Target, the N-terminal domain-containing protein related to 26S proteasome regulatory subunit Rpn7: MPLENLEEEGLPKNPDLRIAQLRFLLSLPEHRGDAAVRDELMAAVRDNNMAPYYEALCKSLDWQMDVDLLSKMKKANEDELKRLDEELEDAEKNLGESEIRDAMMAKAEYLCRIGDKR

Starting binder, an 82-residue minibinder: PSIKELNKIAIKVLKKVEKEVKKAQGGRKVSPKEMDKIKDKVFKKVMKELRGETSDKELLKSLRNFVQELLDIFAREILKNQ

Co-folded model of the target and the binder:
């Protein structure tokens, strides 16, 4: 289900919305075993490096966890968070309030996207 | 329910949130606390309408969770973009 369908309906182009729709479908008895919905959900989780969500999903569905994939996802999350923290630190030291606010929002948005609810 | 029906529910939720935000703004940004009140108000309205459309308790339980997730997503989007 491409994100462009969301824009056509006037909805924000946000992968969290598609993930919520897919998770809803899997919660229904008629879709609980729907491999197409499950595969699309896993692809969205993988493509967005949502390591905590991947772990939880594998456990809840009793699926074998791909340890190498999970490790790569965690590494990618750590690297991007480090980059976002460095950008925030640079804005705090060398730039102004507008840039600080933008950097803080970028970090918060990234944490939401990967499913880190901390 | 199909993806098209889920999109219709999402549009309804978004429109209601946008309406409440516009009423609350008065030319100013909505605070996170104000957004929490808006989410609760819209949640109650949407679920009342959904309970009028179906009596399937399992479906309503799943829709309740879906609507809550929608509200969280739209609230974050609006707070970010204001």

The binder's first and third helices lay against a target helix bearing Ala20, Gln21, Phe24 and Leu25. Around it, the target offered a loop with Leu11, Pro12 and Asn14, and charges at Asp16, Arg23 and Glu109. All structures and binding outcomes here were estimated by computation, and none was measured.

The first mutant put isoleucine in place of binder Leu6, which touched target Gln21, Phe24 and Leu25, and valine in place of Lys80, which paired with target Glu109. Predicted affinity stood level with that of the starting binder, which remained the working design. Ile6 kept the same partners and Val80 rested against Glu109, suggesting that the salt bridge was dispensable.

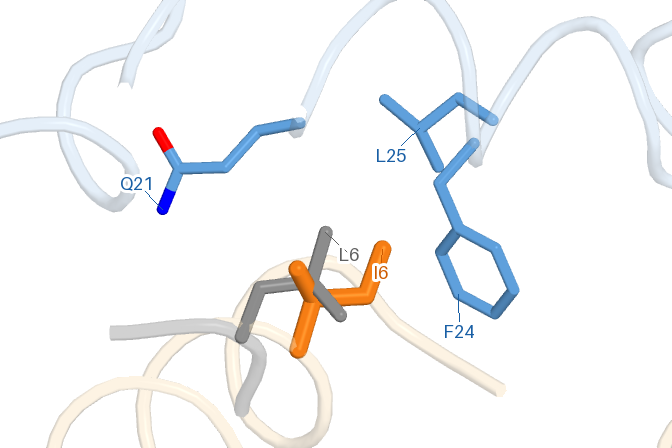
Isoleucine in place of binder Leu6 beside target Gln21, Phe24 and Leu25, with the old side chain gray, the new one orange and target residues blue. In every panel, a dashed line is a polar contact in that particular model; the discussion ignores those that don't recur across predictions.

Next came leucine in place of binder Pro1, which lay on target Phe24 and Leu28, and tyrosine in place of Arg76, which paired with target Asp16 and touched Cys112. The predicted effect on binding was neutral, and neither was kept. Leu1 made backbone hydrogen bonds to target Glu30 and His31, while Tyr76 hydrogen-bonded to target Glu109, perhaps offsetting the lost charge pair.

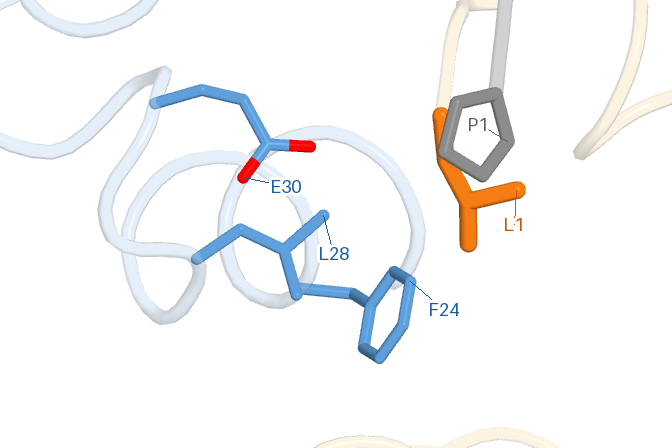
Leucine in place of binder Pro1, with target Phe24, Leu28 and Glu30.

Tryptophan in place of binder Leu59 came with leucine in place of Ser62. Both old residues touched target Phe24, and the serine hydrogen-bonded to target Ser27. Modelled binding held, leaving the working design as it was. Trp59 also reached target Leu28 and Leu62 gave up the hydrogen bond, so extra bulk here apparently brought no net benefit.

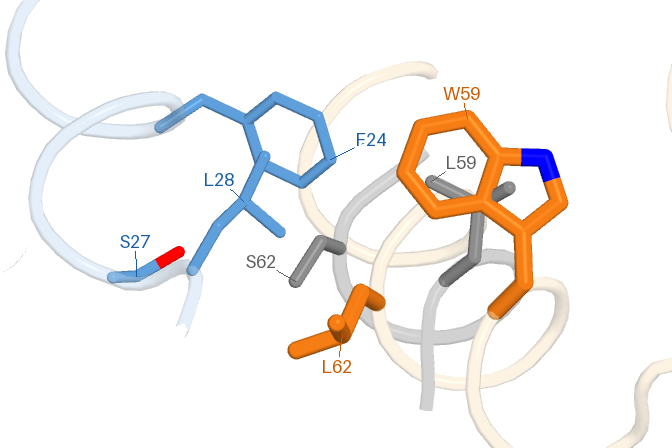
Leucine in place of binder Ser62 and tryptophan in place of Leu59, near target Phe24, Ser27 and Leu28.

Another mutant had glutamate in place of binder Phe66, which covered target Ala20, Gln21 and Phe24, and valine in place of Phe74, which touched target Pro12. It was predicted to be a far poorer binder and was dropped. No reliable bound arrangement emerged. Burying a charge against a largely nonpolar patch was probably costly, though shrinking residue 74 may have contributed.

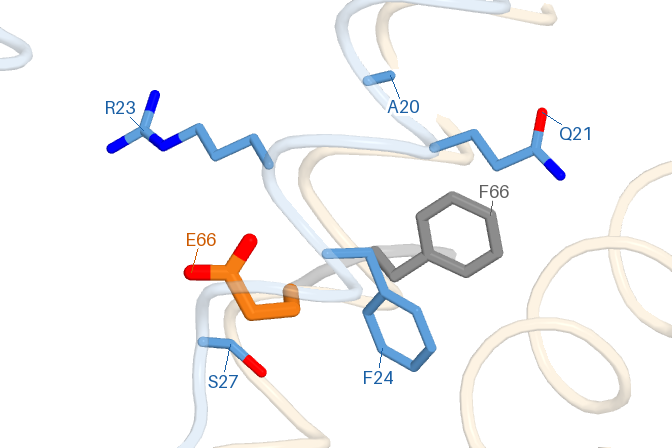
Glutamate in place of binder Phe66, with target Ala20, Gln21, Arg23, Phe24 and Ser27.

Methionine in place of binder Phe66 was then paired with asparagine in place of Leu63, another neighbor of target Phe24. This form performed worse than the working design in the prediction and was set aside. Met66 kept only Phe24, and Asn63 hardly reached it. Together they likely thinned the hydrophobic cover over that ring.

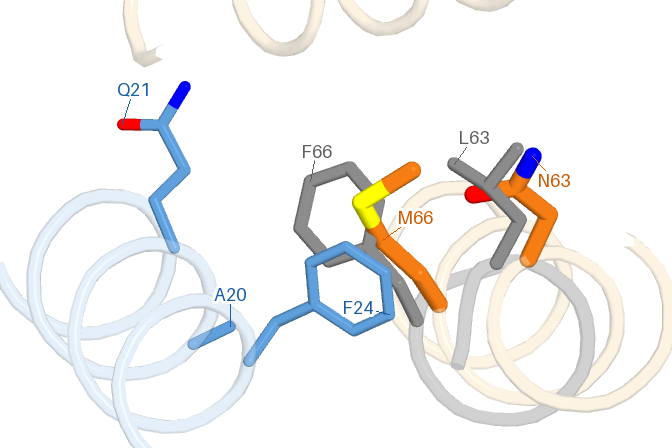
Methionine in place of binder Phe66 and asparagine in place of Leu63, by target Ala20, Gln21 and Phe24.

Serine in place of binder Pro1, the residue on target Phe24 and Leu28, came with aspartate in place of Glu18, which had no lasting target contact. Predicted affinity rose above that of the working design, and this mutant took over. Ser1 only grazed target Glu4, Asp18 still had no steady partner, and binder Ile73 gained target Asn14. These contacts did not explain the improvement.

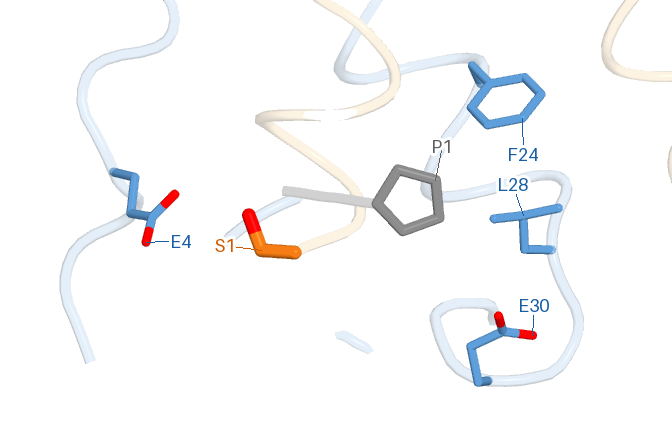
Serine in place of binder Pro1, with target Glu4, Phe24, Leu28 and Glu30.

On that background came lysine in place of binder Ile3, then touching target Glu4, Leu6 and Leu25, and isoleucine in place of Leu14, which touched target Leu11. The predicted effect was strongly negative, and both were discarded. The binder shifted, with Lys3 against target Leu11 and Gln21 and Ile14 against target Met1. Binder Ala10 and Ile11 also lost target Leu11, suggesting that the first helix's hydrophobic seating had been disturbed.

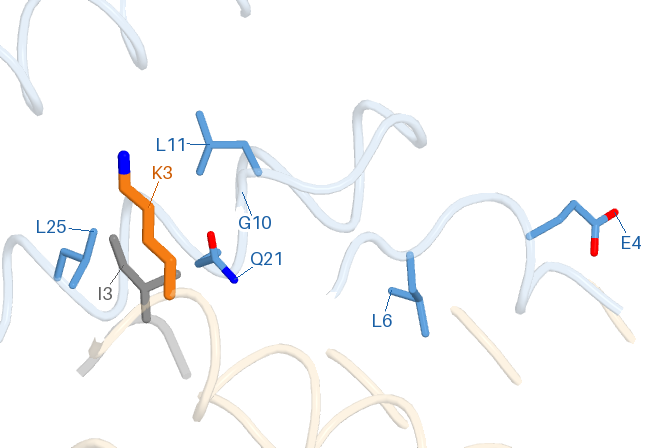
Lysine in place of binder Ile3, with target Glu4, Leu6, Gly10, Leu11, Gln21 and Leu25.

The following mutant put proline in place of binder Ala10, which sat on target Leu11, and glutamine in place of Glu77, which hydrogen-bonded to target Asn14. Computed binding worsened, so the working design stayed. The binder again moved, Pro10 made only faint contacts, and Gln77 met target Met1 instead. Proline may have distorted the helix, but the lost hydrogen bond could also have mattered.

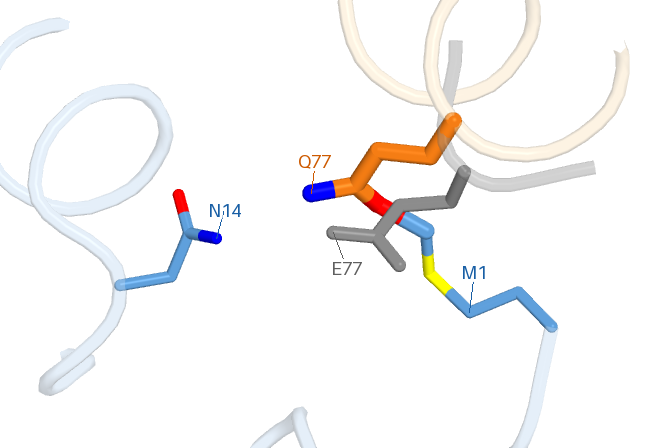
Glutamine in place of binder Glu77, with target Met1 and Asn14.

Threonine in place of binder Ile73, which lay against target Asn14 and Asp16, came with alanine in place of Lys80, by then only brushing target Glu109. The pair was predicted to leave a much poorer binder and was rejected. Thr73 retained just Asp16, and Ala80 skimmed target Met105. Since valine had been tolerated at 80, reduced nonpolar surface at 73 seemed the likelier cause.

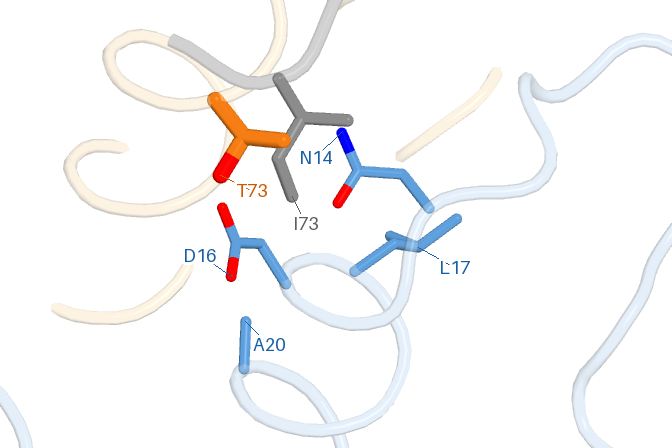
Threonine in place of binder Ile73, near target Asn14, Asp16, Leu17 and Ala20.

Arginine in place of binder Asn7 was tried with histidine in place of the lightly engaged Lys80. The asparagine had touched target Glu8 and Leu11 and hydrogen-bonded to target Gln21 and the backbone of target Leu6. This form fared worse than the working design in the model and was not kept. Arg7 formed salt bridges with target Glu4 and Glu8, and His80 touched target Met105 and Glu109. The new charge pairs apparently could not replace asparagine's close fit.

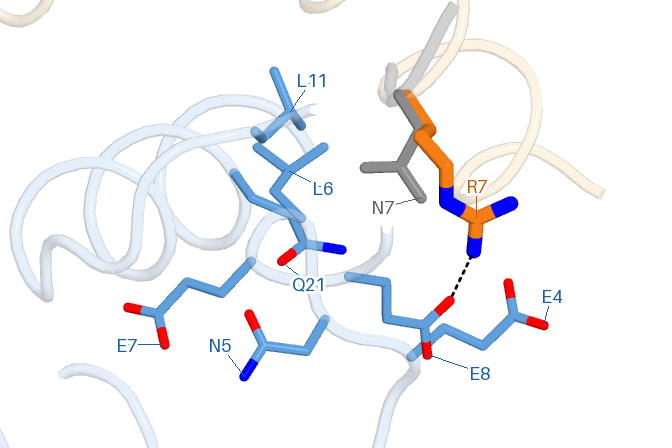
Arginine in place of binder Asn7, with target Glu4, Asn5, Leu6, Glu7, Glu8, Leu11 and Gln21.

Arginine in place of binder Asn7, the partner of target Gln21, returned alongside arginine in place of Lys80, near target Glu109. Predicted affinity fell below that of the working design, which was retained. Arg80 paired with Glu109, and Arg7 hydrogen-bonded to the backbone of target Asn5. In both Arg7 mutants, binder residues 7 and 66 lost Gln21, pointing to the shared change without isolating it.

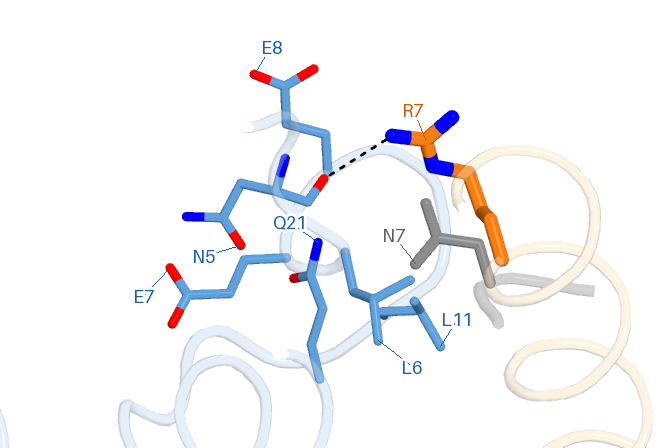
Arginine in place of binder Asn7, with target Asn5, Leu6, Glu7, Glu8, Leu11 and Gln21.

Then came asparagine in place of binder Ser62, beside target Phe24 and Ser27, and lysine in place of Arg76, the partner of target Asp16 and Cys112. The computed effect on binding was negative, and neither went forward. Asn62 preserved the hydrogen bond to Ser27, but Lys76 scarcely reached either partner. Unlike the earlier tyrosine, it found no replacement contacts, which may explain the decline.

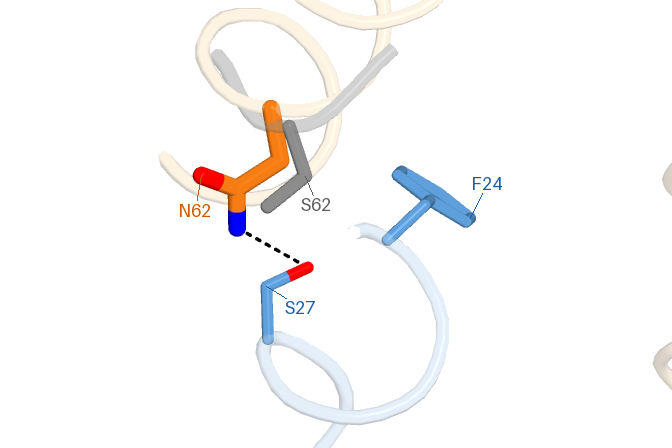
Asparagine in place of binder Ser62, beside target Phe24 and Ser27.

Aspartate in place of binder Glu69, which touched target Ala20 and paired with Arg23, came with isoleucine in place of Arg76, still paired with target Asp16. Predicted binding improved, and this became the working design. Asp69 kept its salt bridge, while Ile76 settled against target Ala108, Glu109 and Cys112. Binder Leu79 gained target Met105, although binder Lys29 came near the like charge of target Arg101. Better nonpolar packing plausibly helped, but neither change was tested alone.

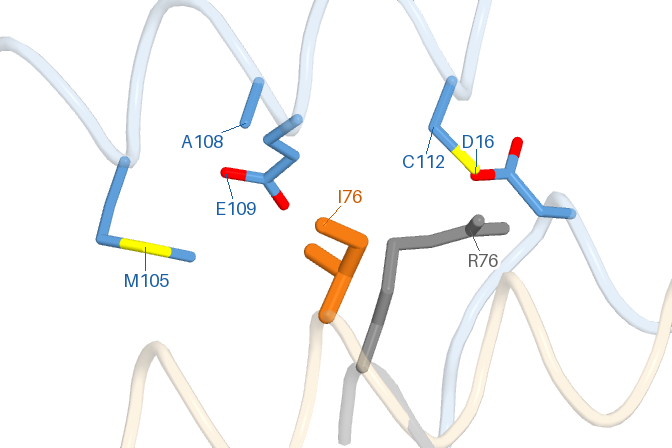
Isoleucine in place of binder Arg76, with target Asp16, Met105, Ala108, Glu109 and Cys112.

The next mutant had tyrosine in place of binder Ile3, now on target Gln21 and Leu25, and leucine in place of Phe66, on target Ala20, Gln21 and Phe24. It was predicted to be a poorer binder and was dropped. Both new residues lost Gln21 while keeping their other partners, suggesting that shape mattered as well as hydrophobicity.

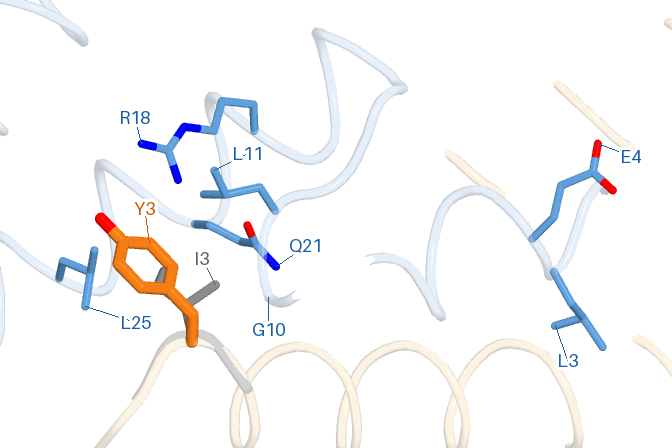
Tyrosine in place of binder Ile3, with target Leu3, Glu4, Gly10, Leu11, Arg18, Gln21 and Leu25.

Tyrosine in place of binder Phe66, over the same target patch, came with leucine in place of Ile9, which had no steady target contact. This form was computed to perform on a par with the working design and was not adopted. Leu9 remained unengaged, while Tyr66 kept target Ala20, Gln21 and Phe24 and added a hydrogen bond to Gln21. Retaining the ring probably preserved the fit.

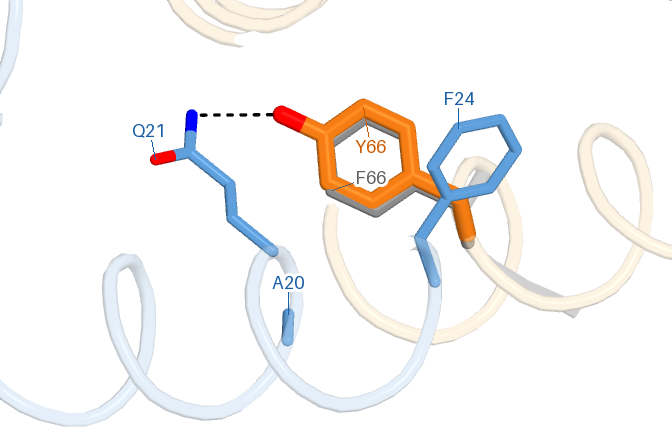
Tyrosine in place of binder Phe66, against target Ala20, Gln21 and Phe24.

Alanine in place of binder Ser62, the partner of target Ser27, was combined with valine in place of Ile73, on target Asn14 and Asp16. Predicted affinity stood level, and the working design was unchanged. Ala62 still touched target Phe24 without the hydrogen bond, and Val73 kept both partners and added target Leu17. Valine and threonine are similar in shape, so the earlier threonine's polarity may have mattered more than its size.

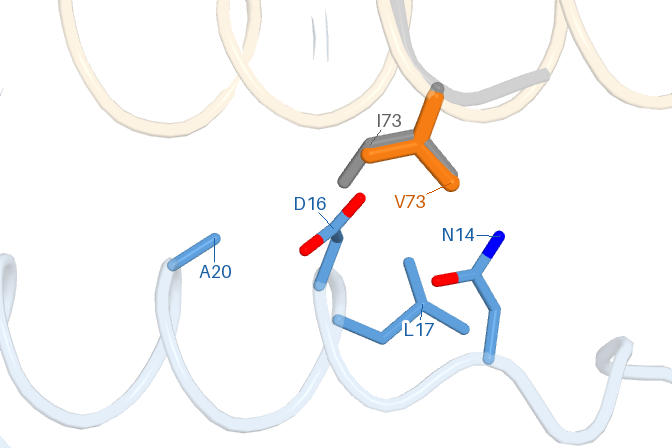
Valine in place of binder Ile73, near target Asn14, Asp16, Leu17 and Ala20.

The best design overall carried Ser1, Asp18, Asp69 and Ile76. It was predicted to bind far better than the start, with a confidently modelled interface.

Its sequence: SSIKELNKIAIKVLKKVDKEVKKAQGGRKVSPKEMDKIKDKVFKKVMKELRGETSDKELLKSLRNFVQDLLDIFAIEILKNQ

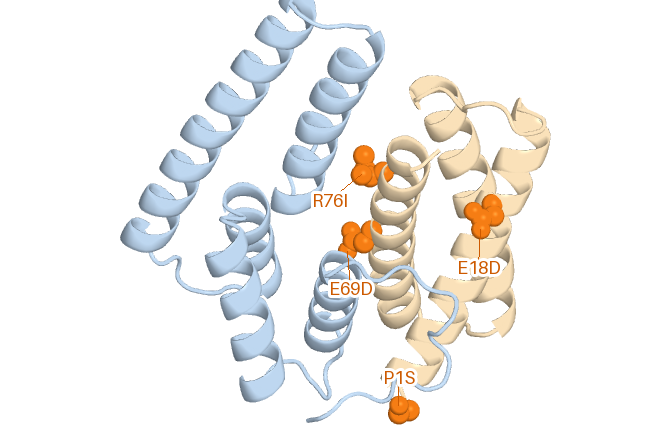
The whole final complex, with the target pale blue, the binder pale orange and side chains that differ from the start as orange spheres.

Although the changes always came in pairs, the predictions favored an aromatic ring at binder position 66 over target Ala20, Gln21 and Phe24, supported by nonpolar residues at 6, 59 and 63. On the first helix they favored Ile3 by target Leu25, Asn7 bonded to target Gln21, and Ala10, Ile11 and Leu14 around target Leu11. On the third, they favored an acid at 69 facing target Arg23, isoleucine or valine at 73, Phe74 on target Pro12, Glu77 toward target Asn14, and isoleucine at 76 against target Ala108 and Cys112.

The hydrogen bond from binder position 62 and the salt bridges from 76 and 80 looked optional. The predictions argued against nonaromatic residues at 66, polar ones at 63 or 73, lysine or tyrosine at 3, arginine at 7 and proline within the first helix.